Designing a nanobody against a mycobacterial helix-turn-helix protein

Our target is a helix-turn-helix domain-containing protein from Mycobacteriaceae. The site we are looking at is built from helices and a short connecting loop, and it offers a hydrophobic patch bordered by charged side chains.

Here is the target: MTPVSDPSAIDLARRLGSLLAALRQERKLTQEQVAEAAGISRNHLQLLESGLSNRSGAPANPRLSTLIALAQVLGTDVPTVVRSVFNAADSHVPERLEPTIAVWSKELFSQ

And here is the starting binder, a nanobody: DVQLVESGGGLVQPGGSLRLSCAASESLFRFFVMAWYRQGPGEQRELVAVITSDGRTEYADSVKGRFTISRDNAKNMVYLLMSNLRPEDTAVYYCNRINGGPWGQGTQVTVSS

Backbone model:
Amino acid sequence: MTPVSDPSAIDLARRLGSLLAALRQERKLTQEQVAEAAGISRNHLQLLESGLSNRSGAPANPRLSTLIALAQVLGTDVPTVVRSVFNAADSHVPERLEPTIAVWSKELFSQ
Amino acid sequence: DVQLVESGGGLVQPGGSLRLSCAASESLFRFFVMAWYRQGPGEQRELVAVITSDGRTEYADSVKGRFTISRDNAKNMVYLLMSNLRPEDTAVYYCNRINGGPWGQGTQVTVSS
Repeated sequence: MTPVSDPSAIDLARRLGSLLAALRQERKLTQEQVAEAAGISRNHLQLLESGLSNRSGAPANPRLSTLIALAQVLGTDVPTVVRSVFNAADSHVPERLEPTIAVWSKELFSQ
Repeated sequence: DVQLVESGGGLVQPGGSLRLSCAASESLFRFFVMAWYRQGPGEQRELVAVITSDGRTEYADSVKGRFTISRDNAKNMVYLLMSNLRPEDTAVYYCNRINGGPWGQGTQVTVSS
């Protein structure tokens, strides 16, 4: 396992949490509003924003489905979030999310 | 508070073109998926076009091939180039983040038959 320019899991979790909180605050949304819309508990979002998982201080490691839901609620997309967390140094990550974007945009237009 | 200022609307003949602009004041603009919406008289607001932060786009079927959404992340701007306009395109046009609010004032587009 030799990640190119990868920060530690702790550093990644902290960057993700900081970004999620910043996007939420820019939108003037509370943790409760975002958590309810994303289908997770408020405590879970609070831990994510602090860089922590539900496991007693371990670094956050949210499921892809949780990231997709949060991105939709916050008005961003997963490729942008992931690129920012890794400082956009790894060009291979965003391309793997293209099918998700297609499904997501179709859902947006059907509403 | 995020402020969204739409402009560029007006009265045009069928078949004409307009370019709408949206100025956003938020510092995290480059992270947001942006969209244009429109609301005709007595209608619900509907999604017209979407653009991701890295420039990928999708369109409502009713406007595909006629409208082009674009963005300039350095200037916090979103654009909608509307071509081959039809009377049914008459609406107030709004930009916003997807799943966003609050809304700006919008810009009126009127296509006279």

None of these binders has been made or tested; every structure and binding effect is a prediction. Residues are numbered sequentially along each chain, not by an antibody scheme.

At the outset, the binder's CDR1 lays L28, F31 and F32 around target L23, while its V33 meets the target loop at G75. CDR2 sits by target D77, T80 and R83, and CDR3 by target R27. We compare each candidate with the parent, meaning the best design so far.

1. We begin with S53N in CDR2, where the serine hydrogen-bonds to target T80. For S53N, predicted binding to the target is lower. The variant has no reliable pose, so we can only infer that asparagine is too large or wrongly shaped for this spot. We keep the parent.

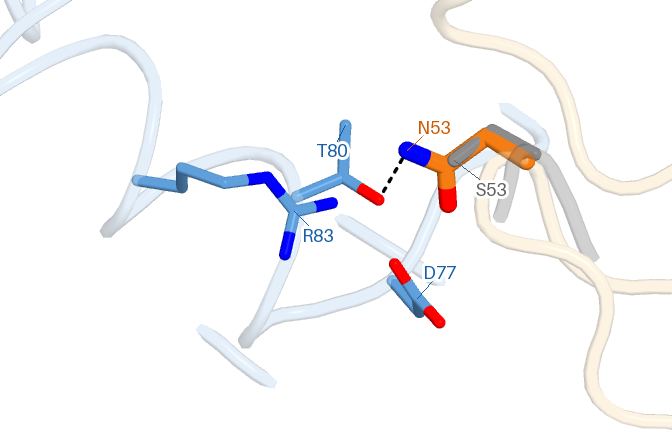
S53N, with the old side chain in gray, the new one in orange, and target D77, T80 and R83 in blue. Throughout, dashed lines are the polar contacts of just the one model drawn; the description keeps to bonds found in a majority of the models.

2. Next is R56Y, also in CDR2, where the arginine only grazes target D77, P79, E98 and I101. Following this mutation, computed affinity stays about level with the parent's. The tyrosine rests against target R96, I101 and A102, but these new contacts bring no clear benefit, and we do not carry it forward.

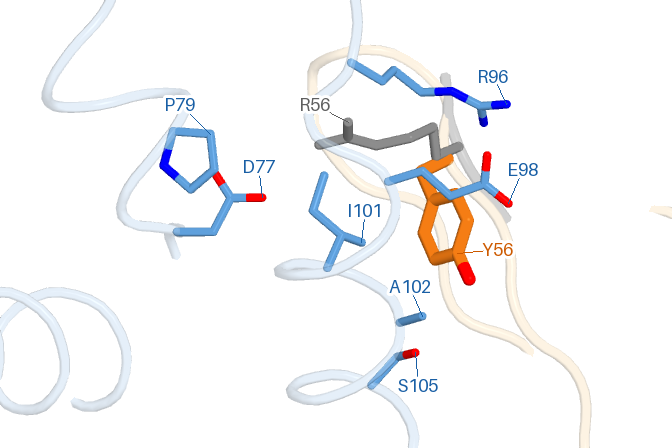
R56Y among target residues including D77, R96, I101 and A102.

3. In CDR3, G100R replaces a glycine that brushes target R27. From what the model says, this likely diminishes binding. We get no trustworthy placement for the arginine. Charge repulsion is a plausible cause, since binder R97 already sits close to target R27 and this adds another positive group.

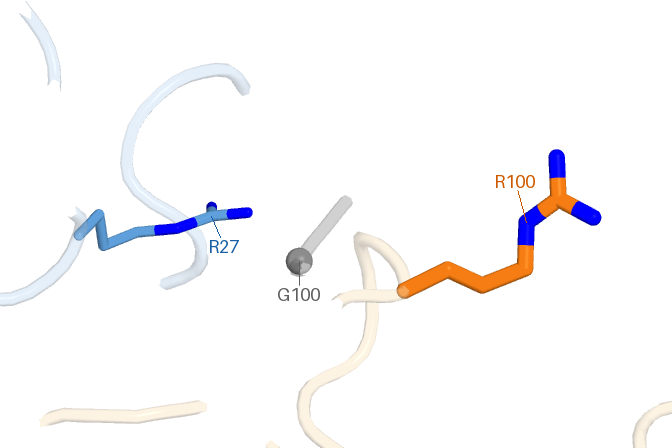
G100R beside target R27.

4. Now to CDR1 and F32M. The phenylalanine ring lies against target L23, E26, R27 and G75. When F32M is modeled, the complex is destabilized, and the methionine's contacts cannot be assigned. Methionine is hydrophobic too, so the loss suggests that this surface prefers a broad, rigid ring to a flexible chain.

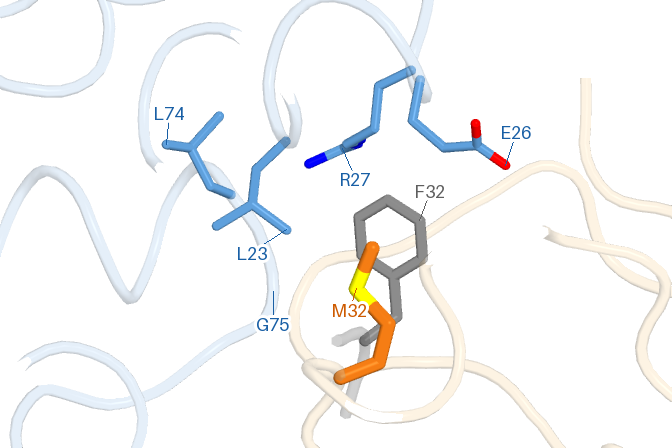
F32M with target L23, E26, R27, L74 and G75.

5. G101K changes the next CDR3 glycine, which is also just within reach of target R27. Where this mutation is made, the binder's predicted affinity slips. No dependable structure emerges. As with G100R, extra positive charge near target R27 may be unwelcome, although the loop could also need glycine's flexibility here.

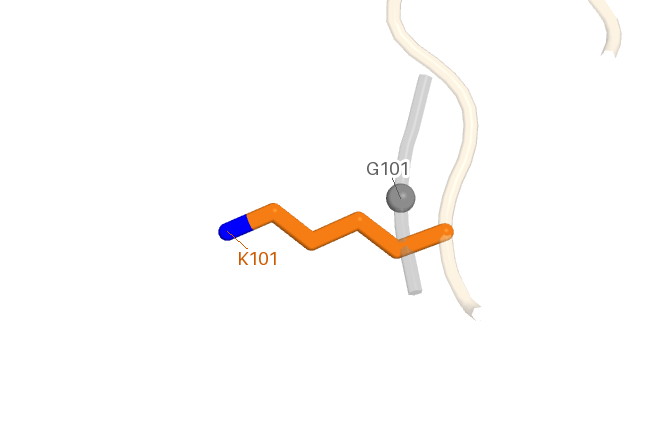
G101K, with no target residue near enough to be drawn.

6. This candidate combines E26T and I98L. Binder E26, in CDR1, touches the target's own E26, like charge against like, while binder I98, in CDR3, contacts target G75, W104 and L108. For the pair, computed binding is lower, and the pose is uncertain. Removing a repulsion sounds helpful, and leucine seems a mild substitute for isoleucine, but we cannot tell which mutation does the harm.

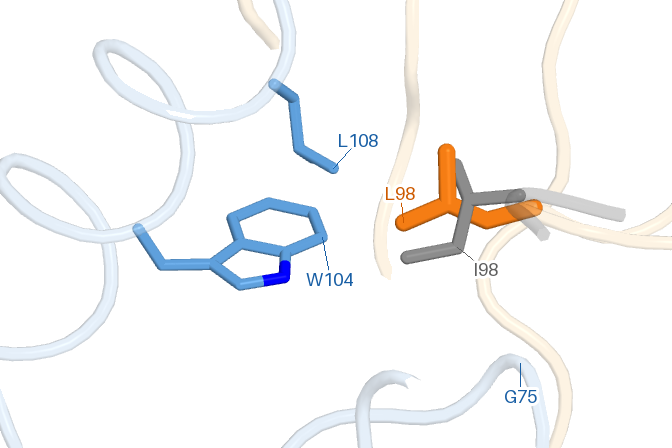
I98L with target G75, W104 and L108.

7. Y59N replaces a CDR2 tyrosine that has only glancing contact with target F109. Relative to the parent, modeled affinity is essentially maintained. The asparagine is just as peripheral, which probably explains the tolerance. Elsewhere, binder S53 gains hydrogen bonding to target D77, and binder E26 loses its packing against target E26. Our parent is still the starting design.

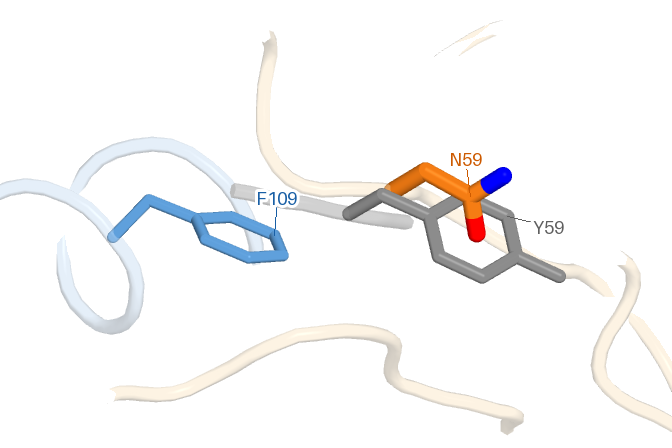
Y59N beside target F109.

8. We return to CDR2 with S53G, removing the side chain that hydrogen-bonds to target T80. According to the model, this likely enhances binding, and it gives us a new parent. Glycine hardly meets target D77 and T80, and packing is lost between the two E26 residues and between binder V50 and target F109. The contacts do not explain the gain. Perhaps glycine relieves crowding, or allows a backbone shape that serine resists.

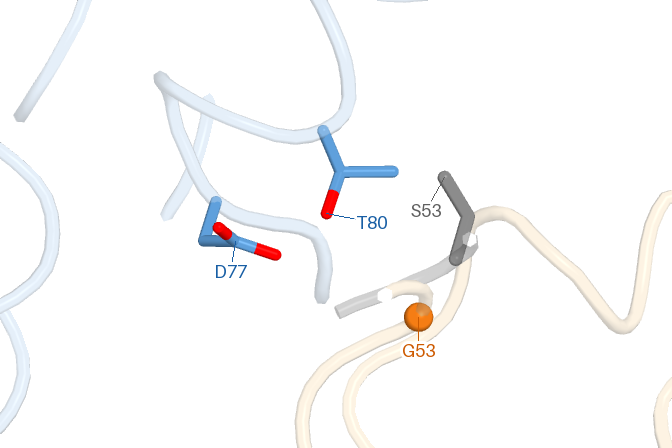
S53G with target D77 and T80.

9. L28P alters the CDR1 leucine that nestles against target A22, L23 and E26. With proline modeled here, the complex is strongly destabilized, and no convincing pose remains. Proline lacks leucine's reach and restricts the backbone, so it may cost both the hydrophobic contact and the shape of the loop.

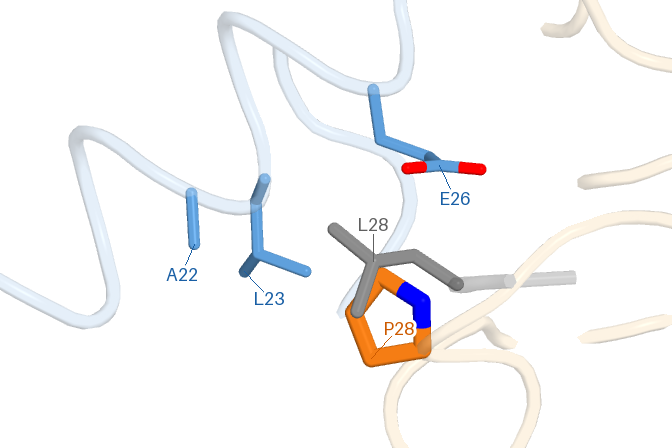
L28P with target A22, L23 and E26.

10. Further along CDR1 comes V33R. The valine makes a backbone-to-backbone hydrogen bond with target G75 and lies along G75, T76 and D77. With V33R, expected affinity falls steeply. You might picture a salt bridge to target D77, but we have no reliable structure to support one. More likely, arginine cannot fit where the two backbones approach so closely.

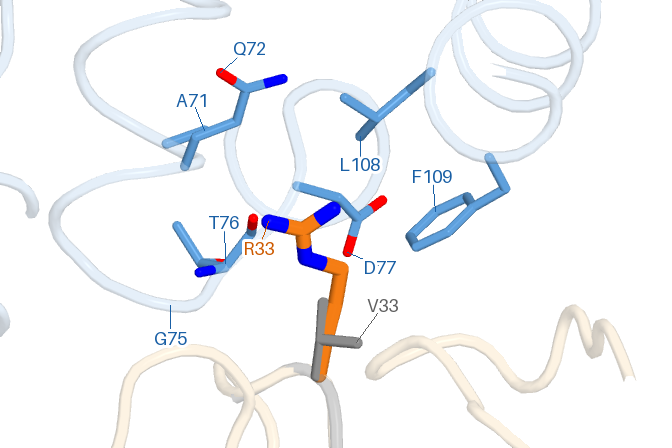
V33R laid onto the parent's pose, with target residues including G75, T76 and D77.

11. With L28V, we revisit the leucine that covers target A22, L23 and E26. For this mutation, predicted binding is lower. Valine still reaches target L23 and E26 but loses A22, and renewed packing between the two E26 residues does not make up the difference. Together with the proline result, this suggests that leucine's length matters.

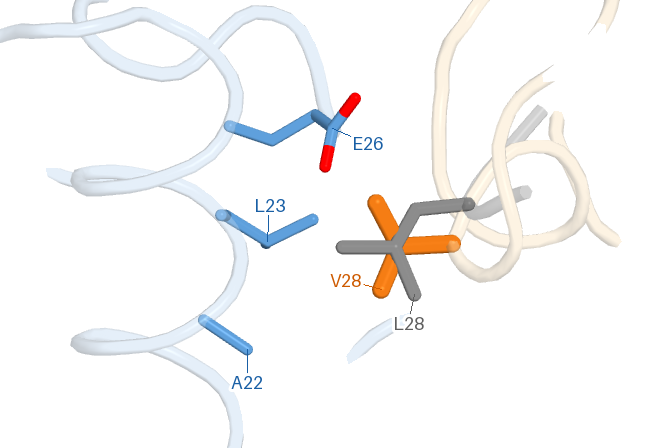
L28V with target A22, L23 and E26.

12. Next door, S27T changes a CDR1 serine that only skims target E26. Computed affinity afterwards holds near that of the parent. The threonine hydrogen-bonds to that glutamate through both backbone and side chain, and binder V50 regains contact with target F109. Such bonds may simply replace bonds to water, for little net gain. We stay with serine.

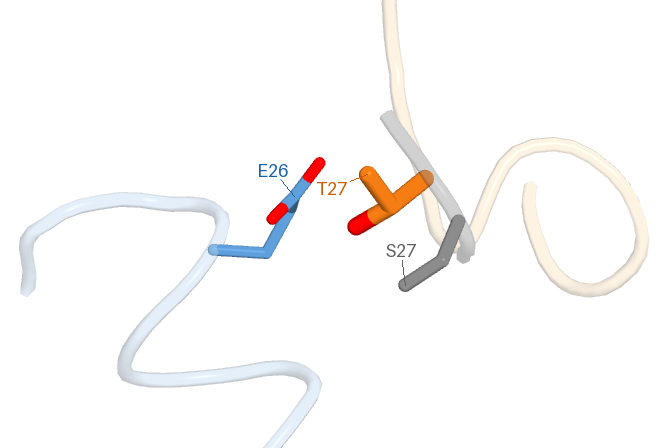
S27T beside target E26.

13. G100I takes us back to the CDR3 glycine at the fringe of target R27. The model suggests that this has little or no effect on binding. Isoleucine now leans on R27, while binder D54 loses its packing and salt bridge with target R83, so the changes may cancel. We keep glycine, but the tolerance for isoleucine supports charge as the trouble with G100R.

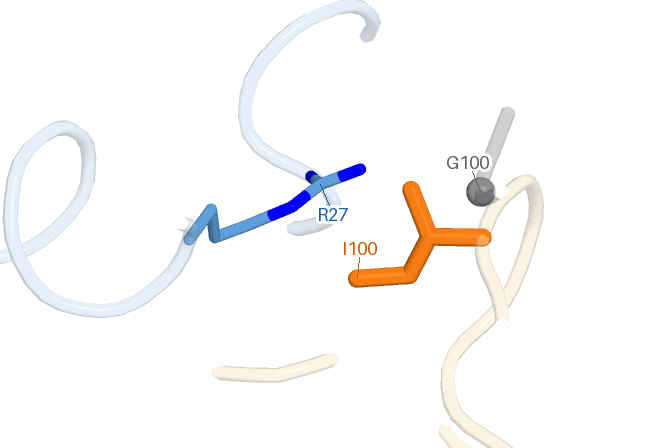
G100I beside target R27.

14. G53R replaces the parent's CDR2 glycine, which makes only faint contact with target D77 and T80. When G53R is modeled, the complex is severely destabilized, with no credible bound arrangement. Glycine fares best here, then serine, while asparagine and arginine both lose ground. That pattern points to limited room, even with an acidic target residue nearby.

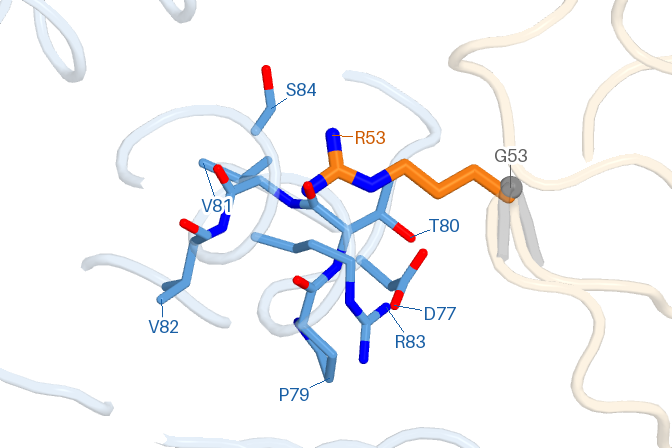
G53R laid onto the parent's pose, with target residues including D77, T80 and R83.

15. Now we pair F32K with G100Y. Binder F32 covers target L23, E26, R27 and G75, and binder G100 scarcely reaches R27. Where both mutations are made, predicted affinity drops sharply. Neither new side chain can be placed with confidence. Given F32M, losing the ring is a reasonable suspect, but the tyrosine is not tried alone and could contribute.

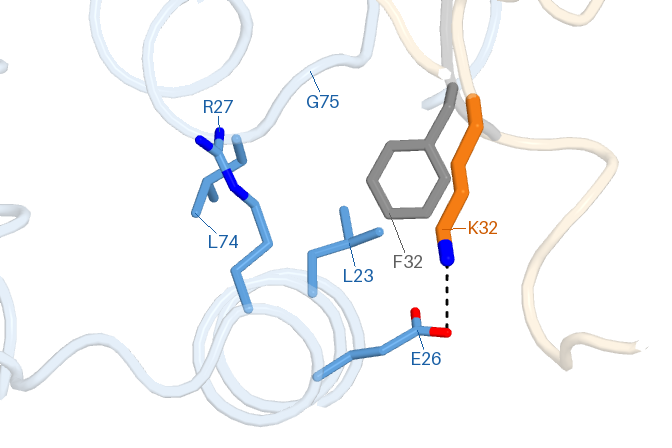
F32K with target L23, E26, R27, L74 and G75.

16. D54L replaces a CDR2 aspartate that packs against target R83 and forms a salt bridge with it, while sitting near the like-charged target D77. For D54L, computed binding is higher, and this becomes the parent. Leucine settles against target P79, T80 and R83. The old salt bridge goes, and binder R56 also loses its bridge to target D77 and its packing on P79. Hydrophobic contact and relief from repulsion apparently outweigh those losses.

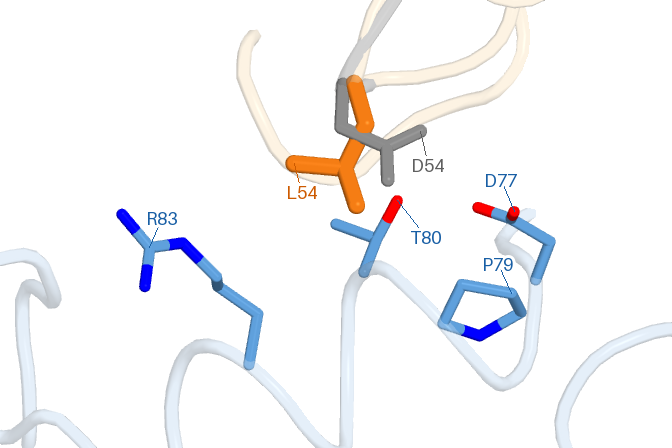
D54L with target D77, P79, T80 and R83.

17. This candidate combines F32Y and R56S. In the parent, binder F32 lies against target L23, E26 and R27, while binder R56 has no persistent target contact. Following both mutations, predicted affinity increases over the parent's, and we keep both. Tyrosine preserves the ring's contacts and adds a hydrogen bond to target E26. Binder S27 and the backbone of binder L28 also gain hydrogen bonds to that glutamate, while binder D1 loses a salt bridge to target K28. The new bonding is an attractive explanation, but neither mutation is isolated, so the credit belongs to the pair.

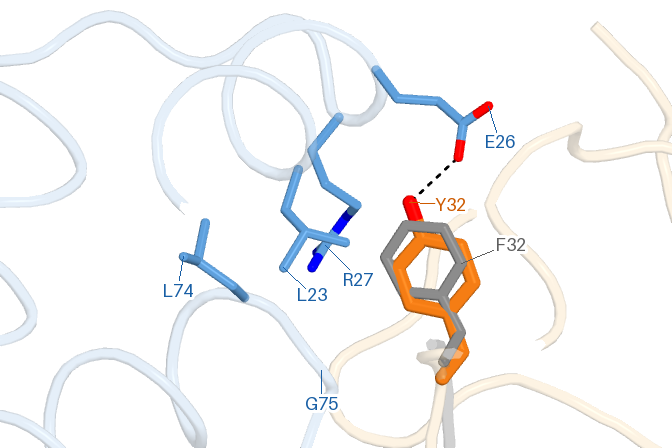
F32Y with target L23, E26, R27, L74 and G75.

That last candidate is our best design overall, carrying F32Y, S53G, D54L and R56S. It is predicted to bind far better than the start, with moderate confidence in the modeled interface.

Here is its sequence: DVQLVESGGGLVQPGGSLRLSCAASESLFRFYVMAWYRQGPGEQRELVAVITGLGSTEYADSVKGRFTISRDNAKNMVYLLMSNLRPEDTAVYYCNRINGGPWGQGTQVTVSS

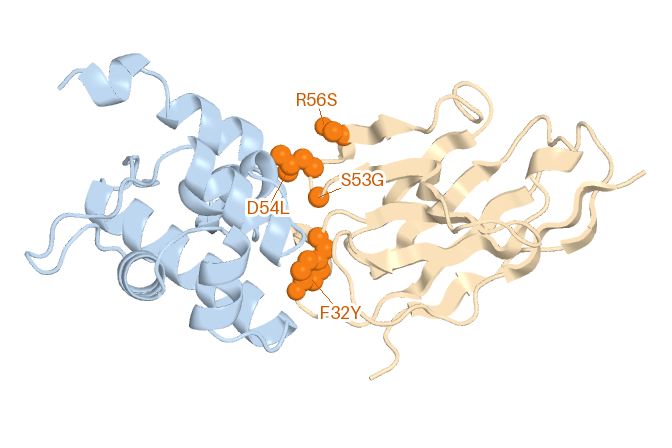
The whole final complex, with the target in pale blue, the binder in pale orange, and side chains that differ from the start as orange spheres.

So what does this target want from a binder? The predictions favor a hydrophobic CDR1 gathered around target L23, with leucine at binder position 28 and an aromatic ring at 32, where tyrosine can also bond to target E26. They favor compact valine over arginine at 33, where the backbone pairs with target G75. Binder F31, against target L19, L23, T80 and S84, and binder N99, bonded to target R27 and Q72, also carry the modeled interface, though neither is varied here.

In CDR2, the predictions favor glycine at 53 and a hydrophobic leucine at 54, even at the price of a salt bridge. Binder positions 27, 56 and 59 tolerate the substitutions tried. What the predictions discourage is a shorter side chain at 28, loss of the ring at 32, bulk at 33 or 53, and positive charge at 100 or 101, near target R27.